# Designing a helical minibinder against a Mesorhizobium acetyltransferase

The target is a GCN5-related N-acetyltransferase from Mesorhizobium, or possibly one domain of it. Its binding site centres on a helix with charged side chains toward one end and small alanines toward the other, bordered by strand and loop residues.

Target sequence: MAPRLQAEHDLPSAELDAVEERLRDYNRRLTGRDDDRALIFALRDEHGRAVGIAAGYSWAGIAGLTLMWVDETYRGLGHGRKLLNAFVAEAAARGSLRIWVSTHNFQAPGLYEKAGFERMSELTGWPEGQSNIILCKTIQST

Starting binder sequence: DDEFKSFLKEGKFSFTDFYFEIESFLDKIIDELEKEGNKELKEFFEDLSDELTELFLIITRIFNELIK

Co-folded model of the target and the binder:
């Protein structure tokens, strides 16, 4: 019985989550590294609402920052710096050797550069006239 | 050997907690200086927080090496 290819752009996230866990299991088996772990800091207002989030993961000696967000009414006040410093400190406490982030040039790449992240690559034309930048910070080795 | 490594692991955990407590205090100072409009002093404390974070990375790396 042959499988069928189907376009399913609305596939429920729960099914995708299950597949991603099977992929992580595969990665653990091939590498012997089962230390993958979420890494999340939230900035909350006096009502408990999240007004900023830095989220990602650590695995096999590398941390990846996959979400950095500060609510528009809280921007320009240094909260991104706070969240990034906390993320970097936690990654280091876990023994991460390097941290990567992906950001668009029209977001605040200077935030990462001030924190010692260096540009590794740039994908131009996304959207036209703009780019996406991969930055990496090496944790001090001495 | 195992006792010393356990001591180091507890020390690293305590030092990490201490770092976050200091940063929480610095964040409060920075927030108050923003409210006052004192940009120069706010930037001084932001730079201090950034430097403390870099120092924390160095100290944590030393802990990790000793625990190995």

The 68-residue binder meets this site with two helices. Nothing here is measured in a lab: the structures come from a prediction model, and its rating of the interface decides each outcome. Every variant is built on and compared with the working design, the best one so far.

## The charged end and the hydrophobic centre

What does Ser49Gln do on the binder's second helix?

Result: Predicted binding is reduced. Both serine and glutamine hydrogen-bond to target Arg81, and binder Glu46 gains a salt bridge to that arginine. The contacts do not explain the drop, and Ser49 stays.

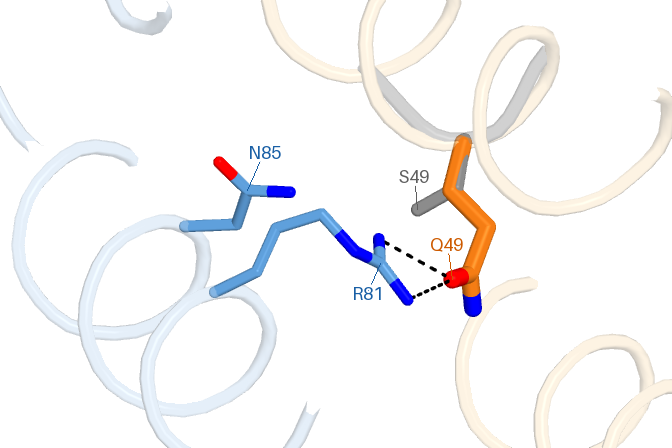
Ser49Gln beside target Arg81 and Asn85, with the old side chain in gray, the new one in orange and target residues in blue. Here and below, any dashes link polar atoms that lie close in one sampled model; the discussion ignores those that don't recur across predictions.

How does Phe20Val fare on the first helix?

Result: It ranks far lower. The phenylalanine ring rests against target Phe41 and Ala86, whereas with valine the binder cannot be placed reliably. A short, branched side chain probably cannot fill the same space.

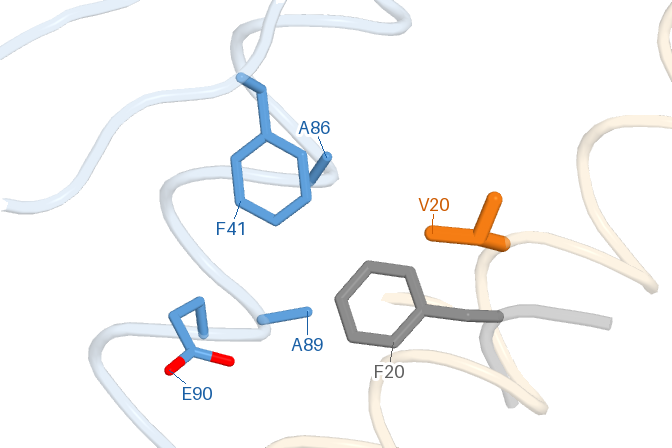
Phe20Val with target Phe41, Ala86, Ala89 and Glu90.

What happens when Glu46Tyr puts a ring on the second helix?

Result: Predicted binding is essentially unchanged, so Glu46 stays. Tyrosine keeps the contact with target Arg81, touches Gly78 and hydrogen-bonds to the backbone of Leu77 and Gly78. Binder Glu43 and Asp47 gain salt bridges to Arg81, while binder Asp31 loses its bridge to target Lys82. The gains and the loss may cancel.

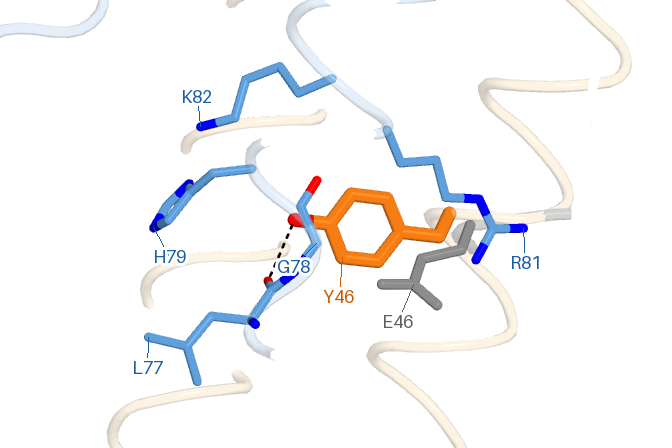
Glu46Tyr with target Leu77, Gly78, His79, Arg81 and Lys82.

What about Thr60Val, farther along that helix?

Result: It outperforms the starting sequence in silico and becomes the working design. Threonine touches target Ala92 and Ala93, and valine only Ala92. The two are similar in shape, but valine has a methyl in place of the hydroxyl, which probably suits a nonpolar alanine surface better.

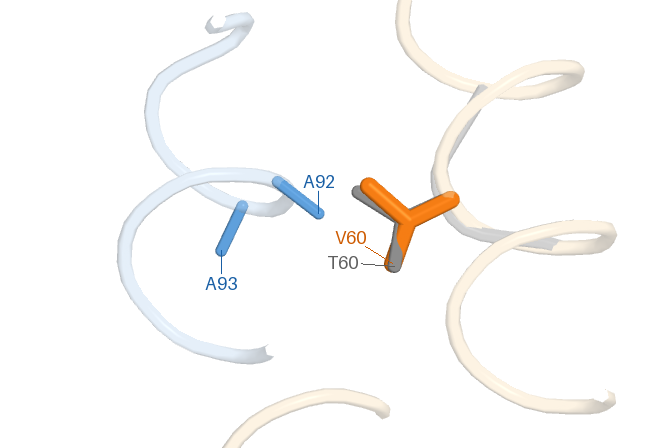
Thr60Val with target Ala92 and Ala93.

How does the first helix respond to Tyr19His + Phe20Ala?

Result: The pair is predicted to destabilize the complex greatly. Binder Tyr19 normally lies against target Ala89, and Phe20 against target Phe41 and Ala86, but the variant has no dependable docked position. Lost hydrophobic surface is a likely cause, though the two effects cannot be separated here.

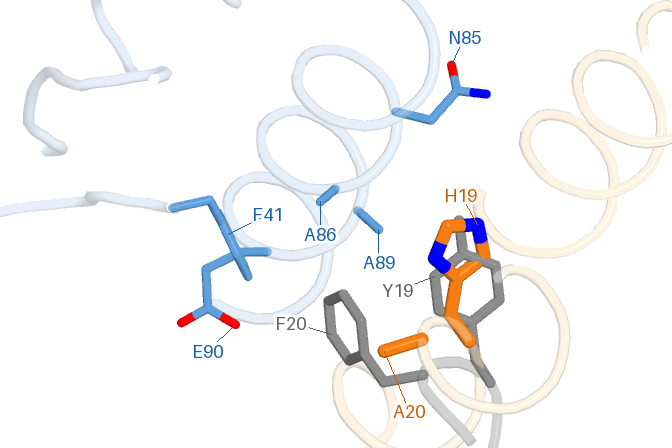
Tyr19His + Phe20Ala with target Phe41, Asn85, Ala86, Ala89 and Glu90.

What does the larger ring of Glu46Trp do?

Result: It underperforms in silico. Tryptophan spreads beyond target Arg81 to Gly78 and Lys82. Binder Asp47 gains a salt bridge to Arg81, and Val60 reaches target Ala93. However, hydrogen bonds from binder Lys42 to the target's Leu77 backbone and from Ser49 to Arg81 disappear, as does Asp50's packing against Arg81. The bulky ring may disturb more than it adds.

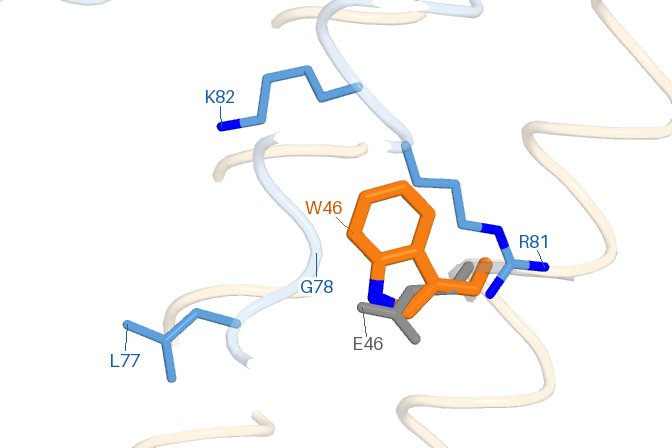
Glu46Trp with target Leu77, Gly78, Arg81 and Lys82.

## The alanine patch and its surroundings

What comes of exchanging hydrophobic residues on both helices with Phe20Leu + Leu57Met?

Result: The variant is far inferior by the score. In the working design, Phe20 covers target Phe41 and Ala86, and Leu57 meets target Val88. Afterward, the binder's placement is too uncertain to read contacts. This fits a need for phenylalanine at position 20, although methionine may share the blame.

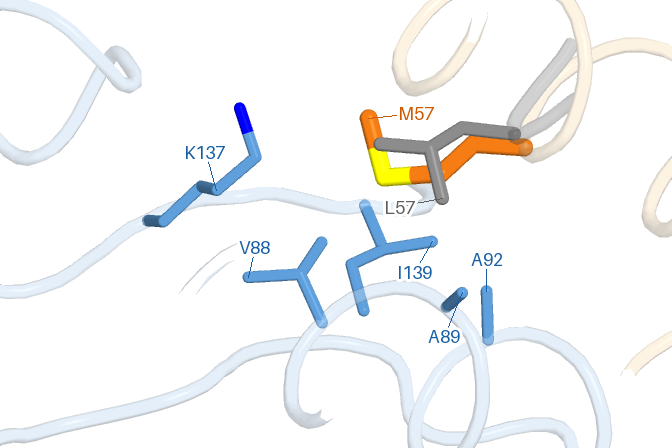
Leu57Met with target Val88, Ala89, Ala92, Lys137 and Ile139.

How does Tyr19Phe + Val60Thr compare?

Result: Predicted binding is sharply reduced. Phe19 still meets target Ala89, but Thr60 only grazes target Ala92. Undoing the earlier valine gain probably explains part of the fall, and its size suggests that the tyrosine hydroxyl may matter too.

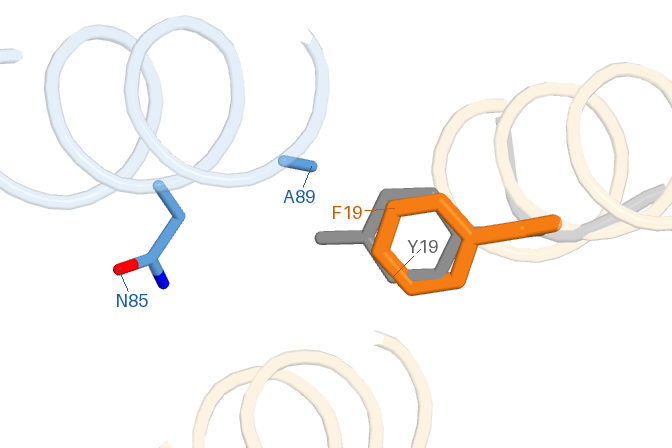
Tyr19Phe with target Asn85 and Ala89.

What is the effect of Phe56Met + Asn64Thr on the second helix?

Result: It ranks much lower. Methionine preserves the contact with target Ala89, and binder Lys12 gains packing against target Ala93. Asn64's hydrogen bond to the target's Ala92 backbone is gone, with threonine merely brushing target Gln140. Losing that bond, the aromatic ring or both could be responsible.

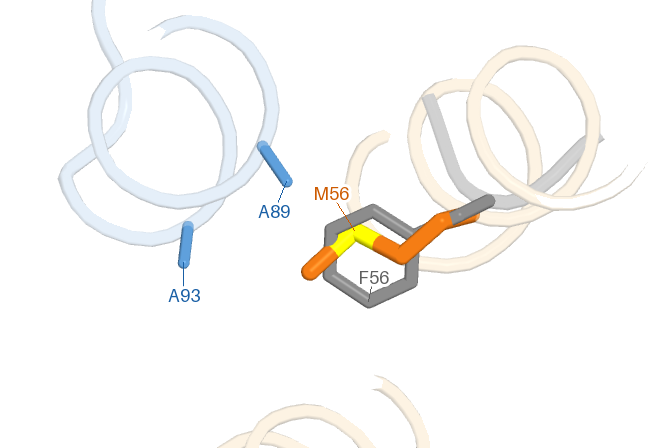
Phe56Met with target Ala89 and Ala93.

## The periphery and the target's tail

Does Asp1Asn, in the binder's opening loop, make a difference?

Result: It ranks about level and is not kept. Neither residue holds a lasting contact with the target, so this charge probably matters little. Binder Val60 picks up target Ala93 with no evident benefit.

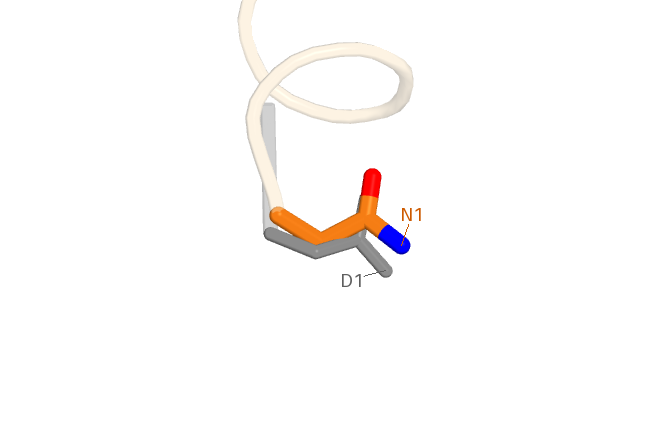
Asp1Asn, with no target residue near enough to draw.

What follows from Ser49Ala + Arg61Lys, both on the second helix?

Result: The pair is predicted to destabilize the complex. Alanine cannot make serine's hydrogen bond to target Arg81, and binder Lys42 loses its bond to the target's Leu77 backbone. Lysine lies against target Gln140 as arginine does. The missing bonds are a plausible cause, but neither substitution is tested alone.

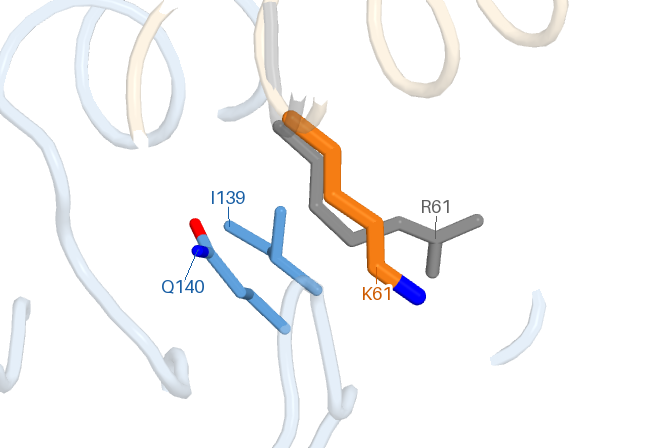
Arg61Lys with target Ile139 and Gln140.

And what of Phe56Tyr + Arg61Lys?

Result: It is inferior by the score. Position 56 still touches target Ala89, and position 61 still touches target Gln140, so the contacts offer no explanation. The added hydroxyl, the lysine or both may carry a cost.

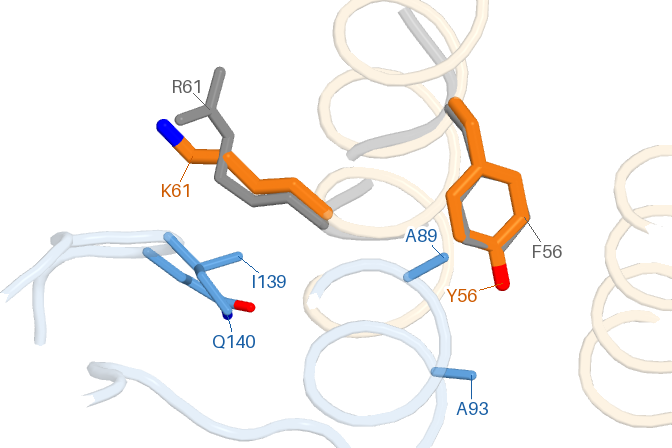
Phe56Tyr + Arg61Lys with target Ala89, Ala93, Ile139 and Gln140.

## The middle of the target helix and its flanks

What does Phe25Lys + Thr53Leu, one substitution per helix, do?

Result: Predicted binding is improved, and both join Val60 in the working design. Where Thr53 touches only target Asn85, leucine also reaches Val88 and Ala89. Binder Phe20 gains contact with Ala89, while Asp50 loses its packing against target Arg81. Position 25 has no persistent target contact either way. Better filling of the hydrophobic centre is a reasonable inference, though Lys25 could contribute indirectly.

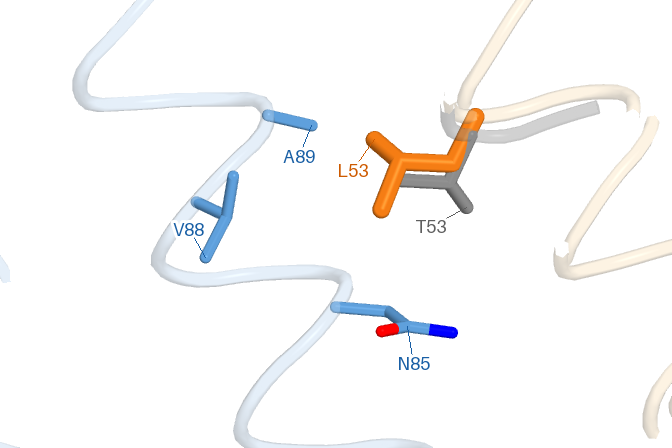
Thr53Leu with target Asn85, Val88 and Ala89.

How does Tyr19His + Glu65Gln fare?

Result: It underperforms by a wide margin in silico. His19 hardly reaches target Ala89, and Glu65's hydrogen bond to target Gln140 gives way to a faint touch. Binder Val60 and Asn64 also lose their hold on target Ala92, suggesting that this whole end of the interface loosens.

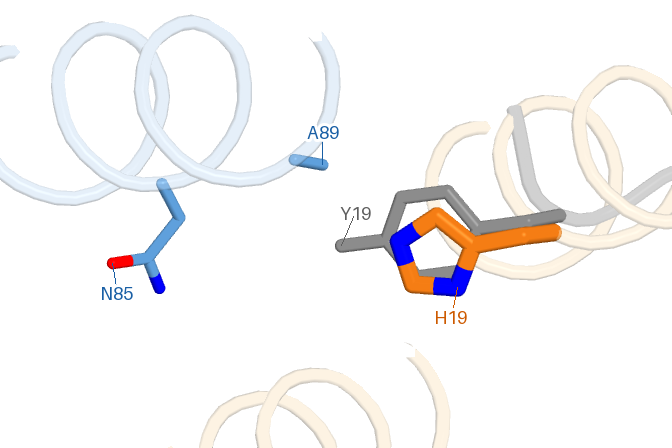
Tyr19His with target Asn85 and Ala89.

What happens with Glu46Trp + Arg61Asn?

Result: Predicted binding is about unchanged, and the working design stands. Tryptophan again spans target Gly78, Arg81 and Lys82, while binder Ser49 and Asp50 lose hydrogen bonds to target Arg81 and Asn85, respectively. Asn61 keeps the contact with target Gln140 and adds a hydrogen bond to the Ile139 backbone. That may offset the cost tryptophan shows in the earlier design.

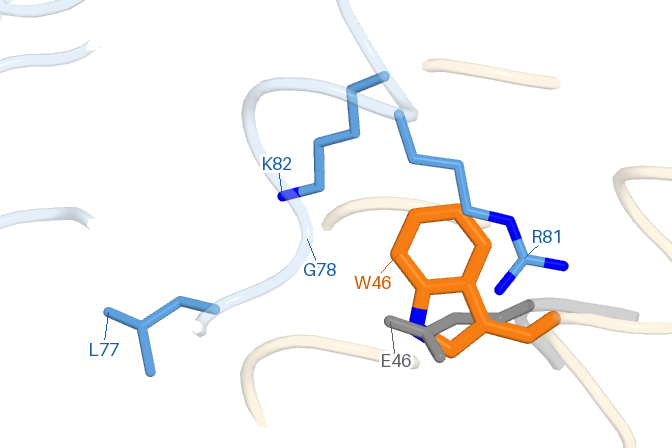
Glu46Trp with target Leu77, Gly78, Arg81 and Lys82.

What does swapping one ring for another with Phe20His do?

Result: Predicted binding is greatly reduced. Phenylalanine now contacts target Phe41, Ala86, Ala89 and Glu90, whereas histidine only skims the last two. A smaller, more polar ring appears to be a poor match for this largely nonpolar patch.

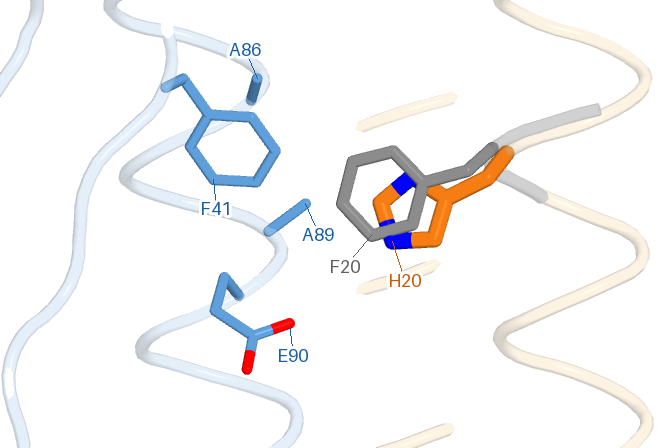
Phe20His with target Phe41, Ala86, Ala89 and Glu90.

How does Glu51Phe + Arg61Asn compare on the second helix?

Result: It ranks higher, and both substitutions are carried forward. Asn61 again retains arginine's contact with target Gln140 and bonds to the Ile139 backbone, something its short amide is well suited to do. Neither residue at position 51 steadily engages the target. The new bond is a plausible reason, but an indirect effect of Phe51 cannot be excluded.

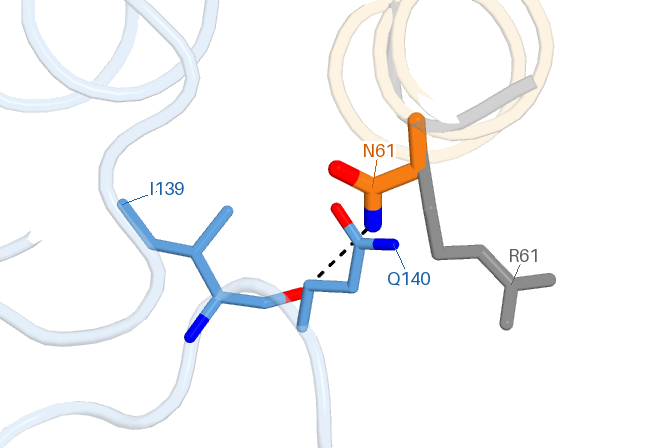
Arg61Asn with target Ile139 and Gln140.

What about Leu57Phe + Lys68Arg, in the second helix and at the binder's end?

Result: The pair is predicted to destabilize the complex strongly. Phe57 extends beyond target Val88 to Ala92 and Lys137, and Arg68 brushes target Gln140, where lysine has no regular partner. Meanwhile, binder Leu53 loses contact with Val88, and Glu65 loses its packing against Gln140. The larger side chains may crowd their neighbours.

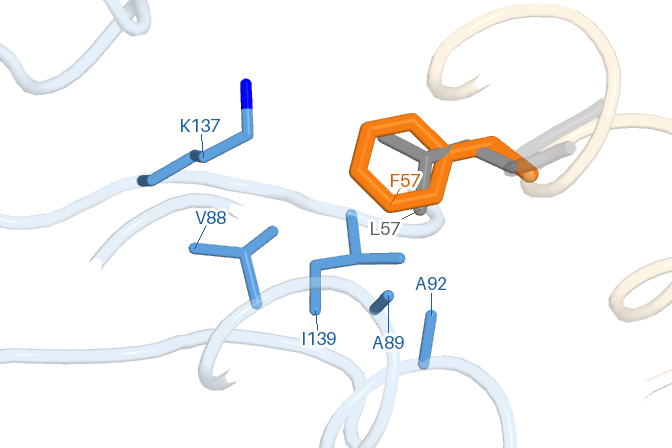
Leu57Phe with target Val88, Ala89, Ala92, Lys137 and Ile139.

## The whole interface

The best design carries Phe25Lys + Glu51Phe + Thr53Leu + Thr60Val + Arg61Asn. It ranks far higher than the start, and its interface is predicted with confidence.

Final binder sequence: DDEFKSFLKEGKFSFTDFYFEIESKLDKIIDELEKEGNKELKEFFEDLSDFLLELFLIIVNIFNELIK

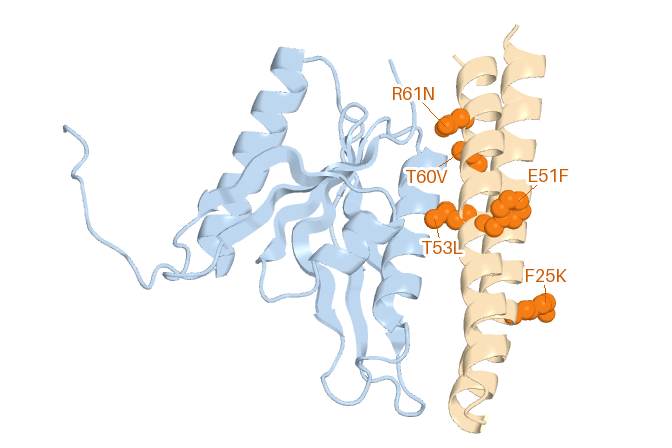
The final complex, with the target in pale blue, the binder in pale orange and side chains that differ from the start as orange spheres.

The predictions favor a closely fitted hydrophobic centre. Binder position 20 prefers phenylalanine over target Phe41, Ala86 and Ala89, with Tyr19 and Phe56 also covering Ala89. Valine is favored over threonine at position 60, against target Ala92. Leucines at 53 and 57 meet target Val88, though the evidence for them, as for Tyr19 and Phe56, comes from paired substitutions.

Around that centre, the favored design uses polar side chains. Binder Asp31, Ser49 and Asp50 engage target Lys82, Arg81 and Asn85. At the other end, binder Lys12, Asn61 and Asn64 hydrogen-bond to the target's backbone, and Glu65 bonds to target Gln140.

The predictions argue against smaller or more polar residues at position 20 and against glutamine at 49, and they show no gain from large rings at 46. More tentatively, they discourage histidine at 19, alanine at 49, phenylalanine at 57, lysine at 61 and threonine at 64. On this surface, added bulk is best avoided wherever it costs neighbouring residues their hold on the target.